# An antibody Fv against endoribonuclease YbeY

The starting design is an antibody Fv that sits across a helix, several strands and neighboring loops of endoribonuclease YbeY from Planctomycetia. All structures and binding effects described here are computed, so experiments might show something different.

Target sequence: MNPTDDQDLEFEDEAEGPPLEDFEVDVSDSQTHVPIDPQAARRLVETVLRGEGVAAASISLAFVDDPTIHRVNREYLDHDEPTDVISFVLSDEGDDRLSGELVVSTQTAARVASEVGAEPWNEVALYLVHGLLHLCGCDDLDEASAAEMRAREAAALARAGLANPFPLAAGPRPAP

Starting design: VH: QVQLQESGPGLVKPSETLSLTCTVSGFSISFYHWHWVRQAPGKGLEWLGVISSSGSKSYNTPFTSRLTISVDTSKNQFSLKLSSVTAADTAVYYCARQPSLAILHWGQGTLVTVSS VL: EIVLTQSPDFQSVTPKEKVTITCRASQSDGFYLHWYQQKPDQSPKLLIKHASTLQSGIPSRFSGSGSGTDFTLTINSLEAEDAATYYCQQSGLSSVTFGQGTKLEIK

Co-folded model of the target and the binder:
Amino acid sequence: MNPTDDQDLEFEDEAEGPPLEDFEVDVSDSQTHVPIDPQAARRLVETVLRGEGVAAASISLAFVDDPTIHRVNREYLDHDEPTDVISFVLSDEGDDRLSGELVVSTQTAARVASEVGAEPWNEVALYLVHGLLHLCGCDDLDEASAAEMRAREAAALARAGLANPFPLAAGPRPAP
Amino acid sequence: QVQLQESGPGLVKPSETLSLTCTVSGFSISFYHWHWVRQAPGKGLEWLGVISSSGSKSYNTPFTSRLTISVDTSKNQFSLKLSSVTAADTAVYYCARQPSLAILHWGQGTLVTVSS
Amino acid sequence: EIVLTQSPDFQSVTPKEKVTITCRASQSDGFYLHWYQQKPDQSPKLLIKHASTLQSGIPSRFSGSGSGTDFTLTINSLEAEDAATYYCQQSGLSSVTFGQGTKLEIK
Repeated sequence: MNPTDDQDLEFEDEAEGPPLEDFEVDVSDSQTHVPIDPQAARRLVETVLRGEGVAAASISLAFVDDPTIHRVNREYLDHDEPTDVISFVLSDEGDDRLSGELVVSTQTAARVASEVGAEPWNEVALYLVHGLLHLCGCDDLDEASAAEMRAREAAALARAGLANPFPLAAGPRPAP
Repeated sequence: QVQLQESGPGLVKPSETLSLTCTVSGFSISFYHWHWVRQAPGKGLEWLGVISSSGSKSYNTPFTSRLTISVDTSKNQFSLKLSSVTAADTAVYYCARQPSLAILHWGQGTLVTVSS
Repeated sequence: EIVLTQSPDFQSVTPKEKVTITCRASQSDGFYLHWYQQKPDQSPKLLIKHASTLQSGIPSRFSGSGSGTDFTLTINSLEAEDAATYYCQQSGLSSVTFGQGTKLEIK
């Protein structure tokens, strides 16, 4: 006897509420280090993803402080160190709709922006672009892919009308 | 299209070991966090434990002496063993996927009855 | 260990009315607090993450609020299909905890 035989499998993964827009972007802001305009963040996500040829996406953005992103990195990725941005792929293989979540440390962004003389929002935007490009399948694991990542970041920020803070560093700078 | 499907015996005798397997399709089990959660008839949700793709585990405190969660990446499965069961372990058992910071995908659940 | 206490345990409600369910955490921040809906004989479904962020595909009549240790799920203009049990859930650094649940019935 299996009392779970009457479970309704149509529930899994299908949306039950209103139809989704082509780009749906949710913003969670739990920090005070960099003011975040949710509409500016949404526009940036759309700009980057359209530039990458993405037709539909559901993206969740979480802006947090260093202690929080450190805990996420340690607890969920087994890395006991701070980081600037973490990306989670949420879409299935073969889905037409890209789905993902980005966790961004605005505390790191504020510190780095101050060090290089950049606007804090532009540093946050760089982390967002970096995370979005990872969701699109880009990596920066070797010198060639890292150079490609830097070029695509620059192009995306330019399309968004934002200065790219990466080349402002006085010396060598770790990529996000 | 992520699907999680629990399987295993629906009836287990007291003092024996409850053994369930969750088969995952649509995503590789080599990533993210994978949970077992149960619900006794008419009761609330009770978290049992989690295993990461790296094999790191965390168990709910009352179960630490009886519970084993394991993963088999070659079969895209993870498993639950709960030893020394009693009637209090009668419940619907769910496997679930946590792809980021919240549990998002749930299996349909399977009832396991502990009875003589 | 984190304890989540929901209130009320049960509520009989009229369609189109506003419903408020509370969750009190023994220690918490809202980044790790989530809300789930479980309809009869179904698996749980994520409604709200990070205390206030509506999950994709969830109707806008659902909202979440709160910070610190006190959190609220609100259903504006309740519909018949909202008859379900609702759970708050919190992830800490080492464990997952569910509240005891709040059952809503439609009059």

Numbering runs sequentially along each chain and follows no antibody scheme.

Heavy-chain L101 in CDR-H3 lies against target V72, Y76 and F88, while light-chain F31 covers target V64, T68 and V72. Heavy-chain S100 and light-chain H50 both hydrogen-bond to target E101, and light-chain D29 forms a salt bridge with target R71. Each variant is built on, and compared with, the best design so far, called the incumbent.

## CDR-L2 and the loops around the target helix

Variant 1 combines light-chain H50R, L54E and L93H. Predicted binding is reduced, and the starting design remains the incumbent. The edits replace a histidine that contacts target S28 and E101, a leucine that grazes target D26, and another that rests on target E75. The variant cannot be placed reliably, so its new contacts are unknown.

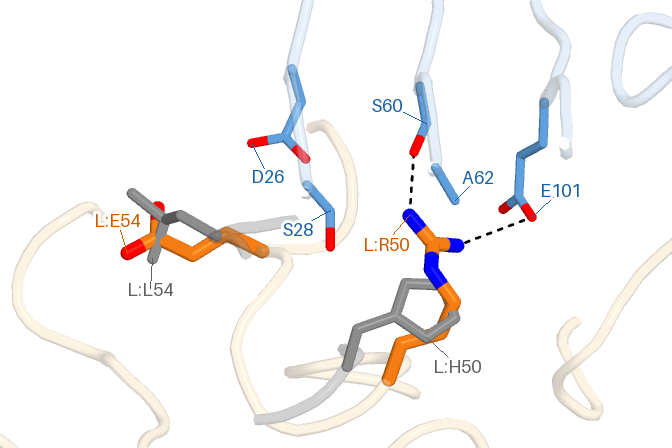
Light-chain H50R and L54E near target D26, S28 and E101, with old side chains in gray, new ones in orange and target residues in blue. The close-ups each come from a single predicted structure, whose polar contacts are dashed; the text follows the consensus of the predictions, so the two can differ.

Variant 2 pairs heavy-chain H33F with light-chain G92L. The pair is predicted to be beneficial and is carried forward. Phenylalanine lies against target Y76 as histidine did, while leucine reaches target R71 where glycine only brushed target E75. The Fv shifts, and the backbone of light-chain S91 gains a hydrogen bond to target Y76. Added packing along the helix is a plausible cause, although neither edit is tested alone.

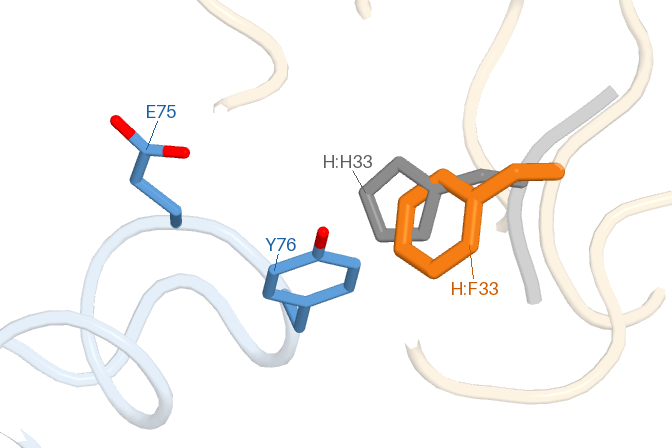
Heavy-chain H33F beside target E75 and Y76.

Variant 3 carries heavy-chain F33M and light-chain H50Y. Predicted affinity decreases sharply, and both edits are dropped. No dependable complex emerges. Methionine removes the ring facing target Y76, and tyrosine may be too long for the histidine's place beside target S28 and E101.

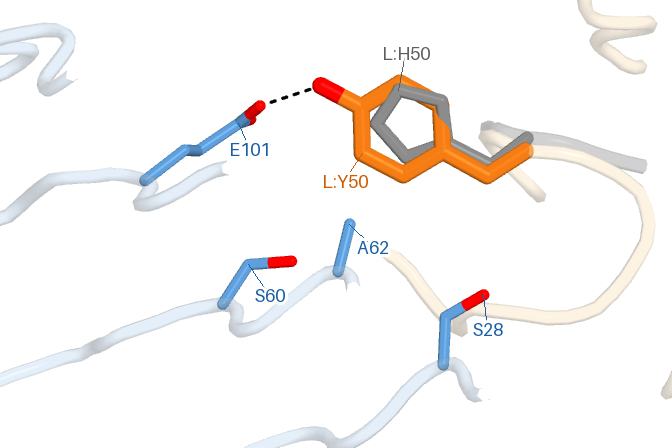
Light-chain H50Y near target S28, S60, A62 and E101.

Variant 4 makes light-chain H50L alone. The predicted effect is strongly negative, so histidine stays. Leucine cannot supply the side-chain hydrogen bond to target E101, which may explain why the Fv no longer has a well-defined position.

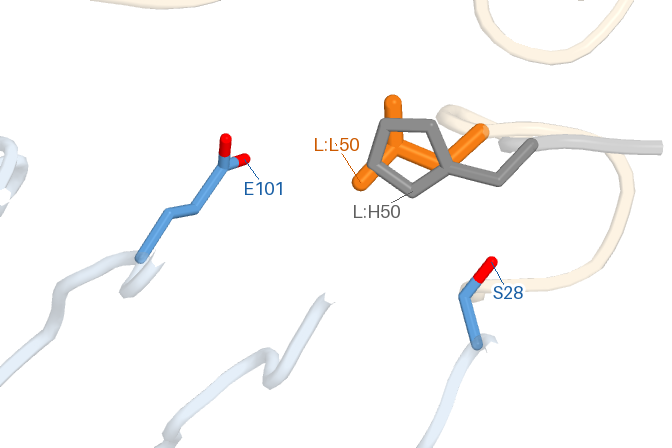
Light-chain H50L with target S28 and E101.

Variant 5 joins light-chain K49L and H50K. Predicted affinity is much lower, and the incumbent stands. The first edit removes the group that hydrogen-bonds to target S60. The new lysine could in principle pair with target E101, but no trustworthy placement supports this. Together, the replacements of light-chain H50 suggest that its compact, polar ring matters more than positive charge or bulk.

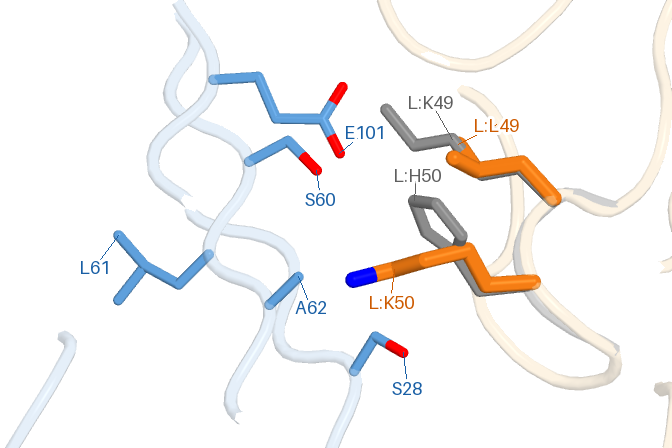
Light-chain K49L and H50K, overlaid on the incumbent's pose, near target S28, S60 and E101.

## CDR-H3 and CDR-L3

Variant 6 introduces heavy-chain P99L and S100G with light-chain L92I. The set is predicted to be strongly deleterious and is discarded. In the incumbent, the proline meets target L90, the serine contacts target F88 and E101, and the leucine meets target R71. The new geometry is uncertain, but losing proline and gaining glycine could loosen CDR-H3, besides removing a hydrogen-bonding hydroxyl.

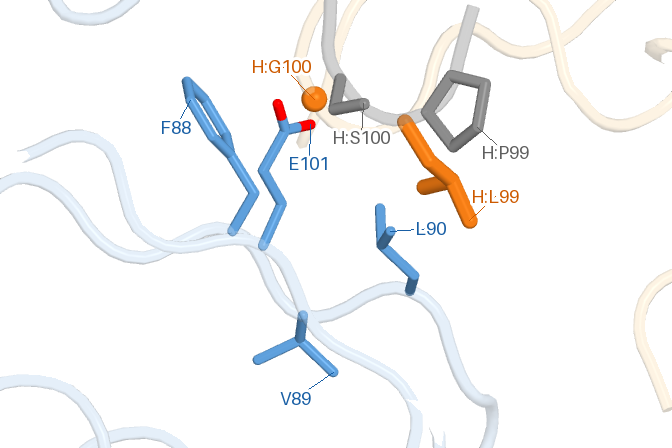
Heavy-chain P99L and S100G near target F88, L90 and E101.

Variant 7 combines heavy-chain P99M with light-chain L54N and L92W. Predicted binding is greatly reduced, and none is kept. The proline against target L90 is again replaced, and tryptophan may crowd the helix near target R71. Without a reliable complex, the cause remains open.

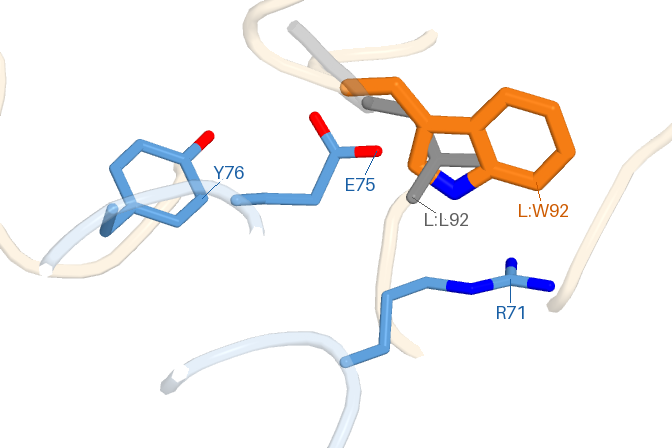
Light-chain L92W beside target R71, E75 and Y76.

## The hydrophobic surface around target V72

Variant 8 makes the single edit light-chain Y32F. Predicted affinity increases greatly, giving a new incumbent. Tyrosine lay against target R71; phenylalanine keeps that contact and also reaches target V72. The backbone of light-chain S94 gains a hydrogen bond to target E75 as well. Burying an unpaired hydroxyl is costly, so removing this one probably lets the ring settle against the nonpolar face of the helix.

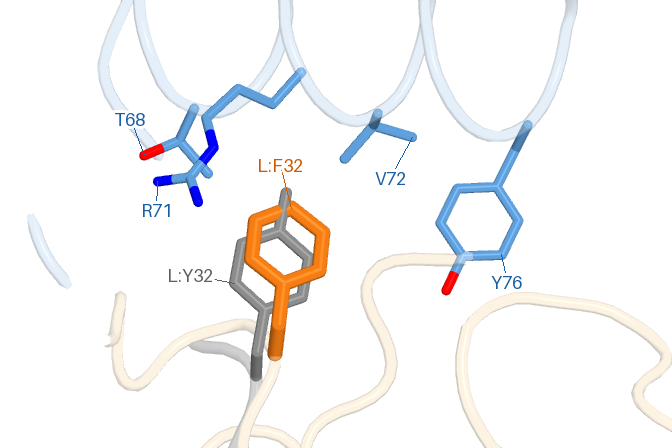
Light-chain Y32F with target T68, R71, V72 and Y76.

Variant 9 pairs heavy-chain S100Y with light-chain F32H. The predicted effect is strongly negative, and the incumbent is retained. Although the Fv's placement is uncertain, both edits offer explanations: histidine brings polarity back beside target V72, and tyrosine demands far more room than serine near target F88 and E101.

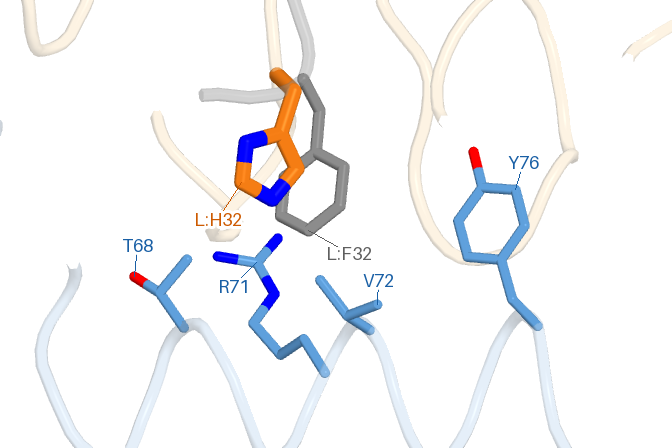
Light-chain F32H, overlaid on the incumbent's pose, beside target R71, V72 and Y76.

Variant 10 carries heavy-chain G26A and L101Y with light-chain F31M and L92F. Predicted affinity is far lower, so the set is dropped. No clear binding mode remains. Tyrosine may overfill the leucine's site among target V72, Y76 and F88, while methionine gives up a ring that spans target A62, V64, T68, V72 and V103.

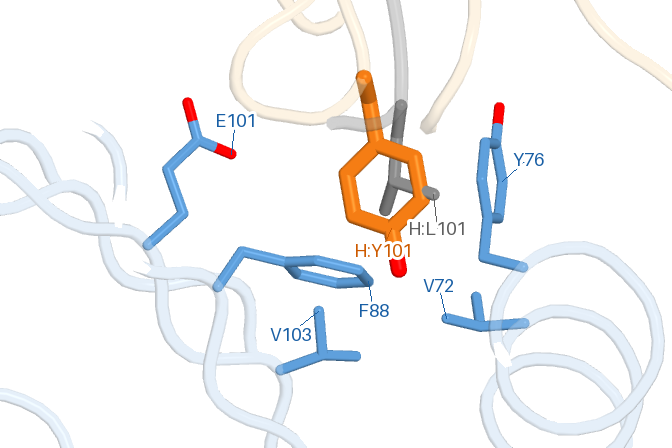
Heavy-chain L101Y among target V72, Y76 and F88.

Variant 11 combines heavy-chain F33M and Q98R with light-chain F31L and L93D. Together they are predicted to be highly deleterious, and none survives. Heavy-chain F33 and Q98 and light-chain L93 all contact target Y76 in the incumbent, so that residue's surroundings change substantially. Leucine may also cover the patch around target V64 less fully than phenylalanine. The modelled complex is too uncertain to separate these possibilities.

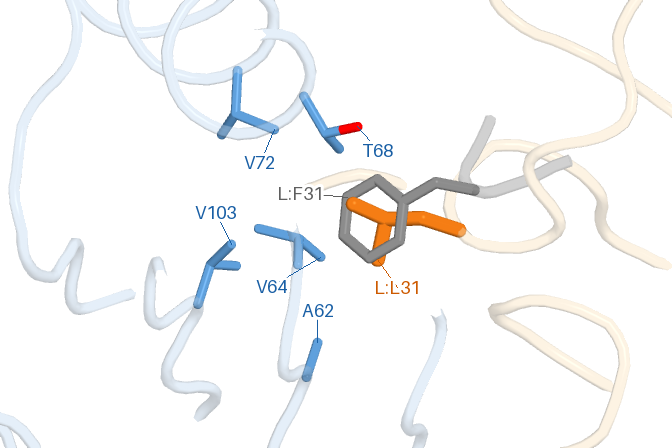
Light-chain F31L near target A62, V64, T68, V72 and V103.

Variant 12 makes heavy-chain Y32L, F33H and L101I. Predicted binding is improved, and all three are kept, restoring the original heavy-chain H33. The new leucine trades a hydrogen bond to the backbone of target V89 for packing against target F88, while isoleucine retains the contacts with target V72, Y76 and F88. Heavy-chain S100 now also packs against target E101, and heavy-chain Q98 loses its hydrogen bond to target Y76. A closer fit may outweigh the lost bonds, but no single edit can take the credit.

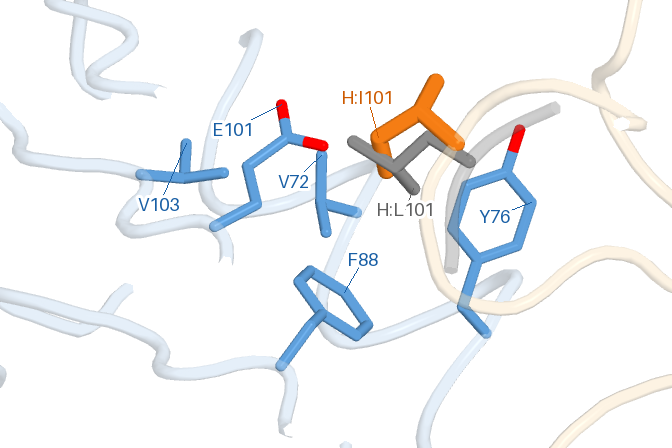
Heavy-chain L101I among target V72, Y76 and F88.

Variant 13 makes light-chain F31R alone. Predicted affinity decreases steeply, and phenylalanine is retained. The Fv has no convincing placement, probably because a flexible, charged side chain is a poor substitute for a ring on the largely nonpolar patch of target A62, V64, T68, V72 and V103.

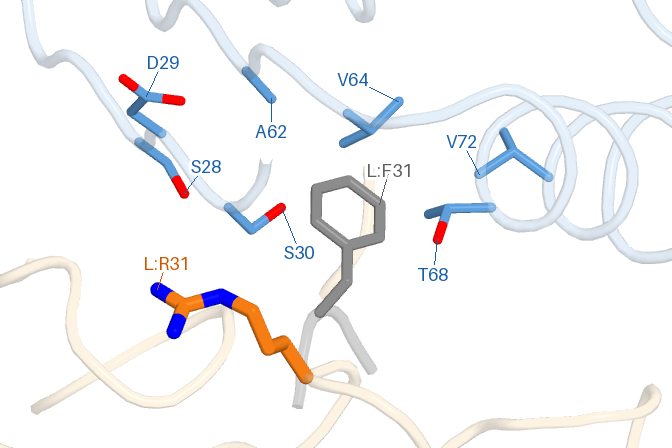
Light-chain F31R, overlaid on the incumbent's pose, near target A62, V64, T68 and V72.

## The target loop at D92 and the strands around E101

Variant 14 introduces heavy-chain G26R. The edit is predicted to be roughly neutral and is not adopted. Like glycine, arginine only grazes target D92, forming no salt bridge, and some packing against target E75, S91 and E101 is lost elsewhere. A nearby opposite charge does not guarantee a useful pair.

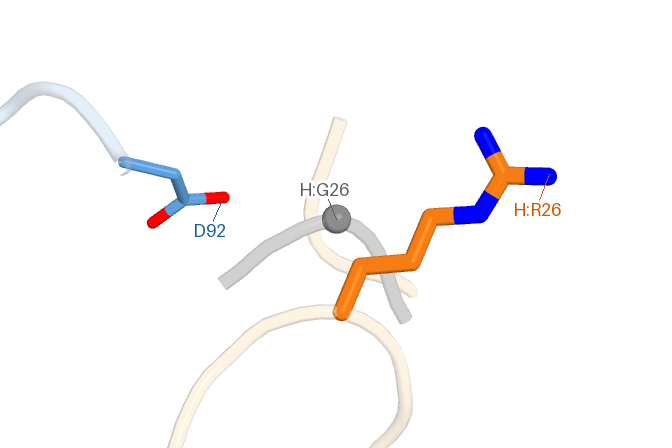
Heavy-chain G26R near target D92.

Variant 15 combines heavy-chain L32S, K57T and L104Y with light-chain K49R. The predicted effect is positive, and this variant becomes the incumbent. Heavy-chain L104 had no stable contact, whereas tyrosine lies against target L90 and hydrogen-bonds to target E101. Arginine keeps the lysine's hydrogen bond to target S60 and adds a salt bridge to target D26. These gains plausibly outweigh the packing lost between heavy-chain position 32 and target F88, and between heavy-chain S100 and target E101. Heavy-chain position 57 makes no lasting contact before or after.

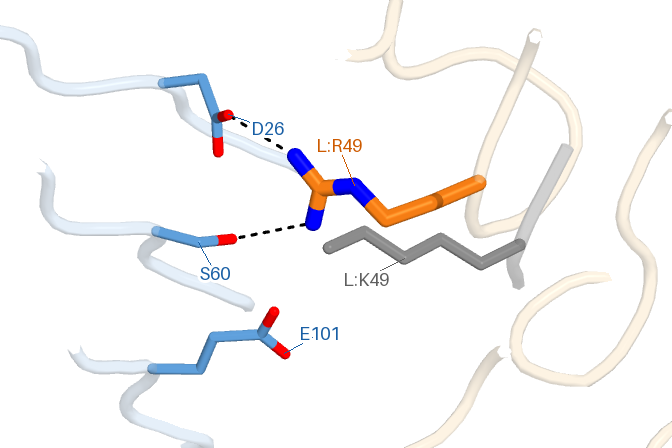
Light-chain K49R with target D26, S60 and E101.

Variant 16 pairs heavy-chain I101V and Y104F. Predicted affinity is lower, so neither is kept. Valine still touches target Y76 and F88 but no longer reaches target V72. Phenylalanine holds on to target L90 but cannot hydrogen-bond to target E101, and the Fv shifts. In contrast to light-chain Y32F, this edit removes a hydroxyl that has a partner on the target, though either lost contact could explain the result.

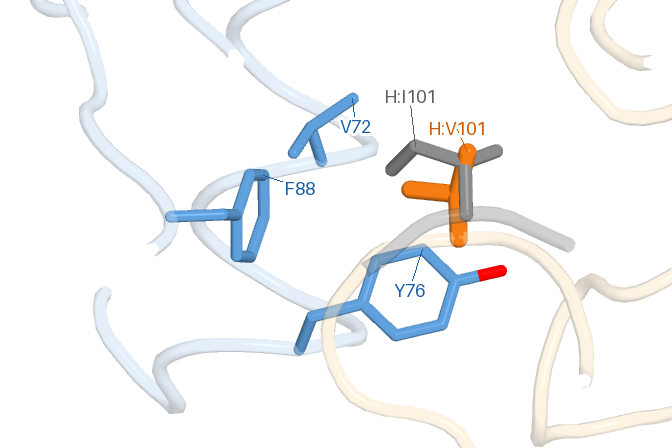
Heavy-chain I101V with target V72, Y76 and F88.

Variant 17 carries heavy-chain S100N and Y104L with light-chain R49K and S91N. Predicted binding is greatly reduced, and the incumbent stands. In the shifted complex, heavy-chain N100 keeps the serine's contacts and adds target L90. However, heavy-chain L104 disengages, light-chain K49 lacks the salt bridge to target D26, and light-chain N91 bonds to target Y76 only through its backbone. These losses probably dominate.

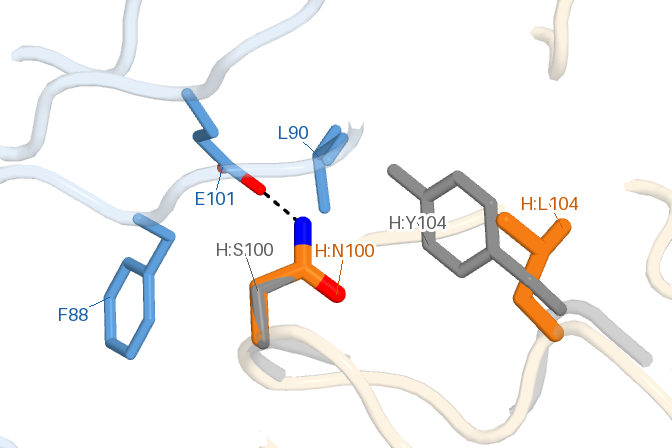
Heavy-chain S100N and Y104L near target F88, L90 and E101.

## The whole interface

Variant 15 ranks best overall, with a confidently modelled interface and much higher predicted affinity than the start. It differs from the start by heavy-chain Y32S, K57T, L101I and L104Y and light-chain Y32F, K49R and G92L.

Final design: VH: QVQLQESGPGLVKPSETLSLTCTVSGFSISFSHWHWVRQAPGKGLEWLGVISSSGSTSYNTPFTSRLTISVDTSKNQFSLKLSSVTAADTAVYYCARQPSIAIYHWGQGTLVTVSS VL: EIVLTQSPDFQSVTPKEKVTITCRASQSDGFFLHWYQQKPDQSPKLLIRHASTLQSGIPSRFSGSGSGTDFTLTINSLEAEDAATYYCQQSLLSSVTFGQGTKLEIK

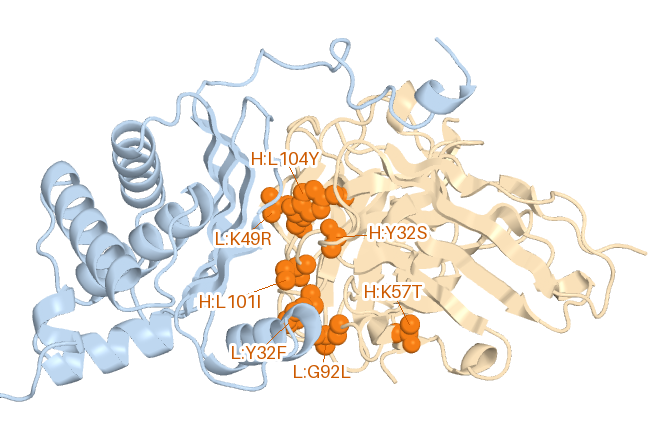
The final complex, with the target in pale blue, the binder in pale orange and side chains that differ from the start as orange spheres.

The predictions favor a closely fitted nonpolar center around target V72: phenylalanine at light-chain positions 31 and 32, and an aliphatic side chain the size of isoleucine at heavy-chain position 101, which also meets target Y76 and F88. Along the helix, they favor light-chain D29 and L92 against target R71, with CDR-L3 hydrogen bonds to target E75 and Y76.

Toward the strands, the favored partners are polar. Heavy-chain S100 and Y104 offer hydroxyls to target E101, with heavy-chain P99 alongside on target L90, and light-chain R49 links target D26 and S60. Histidine is favored at light-chain position 50, since every variant replacing it ranks lower, although it is not among the final design's main contacts.

The clearest things to avoid, each isolated by a single edit, are arginine at light-chain position 31, tyrosine at light-chain position 32 and leucine at light-chain position 50. More tentatively, the combined edits argue against large rings at heavy-chain positions 100 and 101 or light-chain position 92, and against trimming side chains that reach target V72 or E101.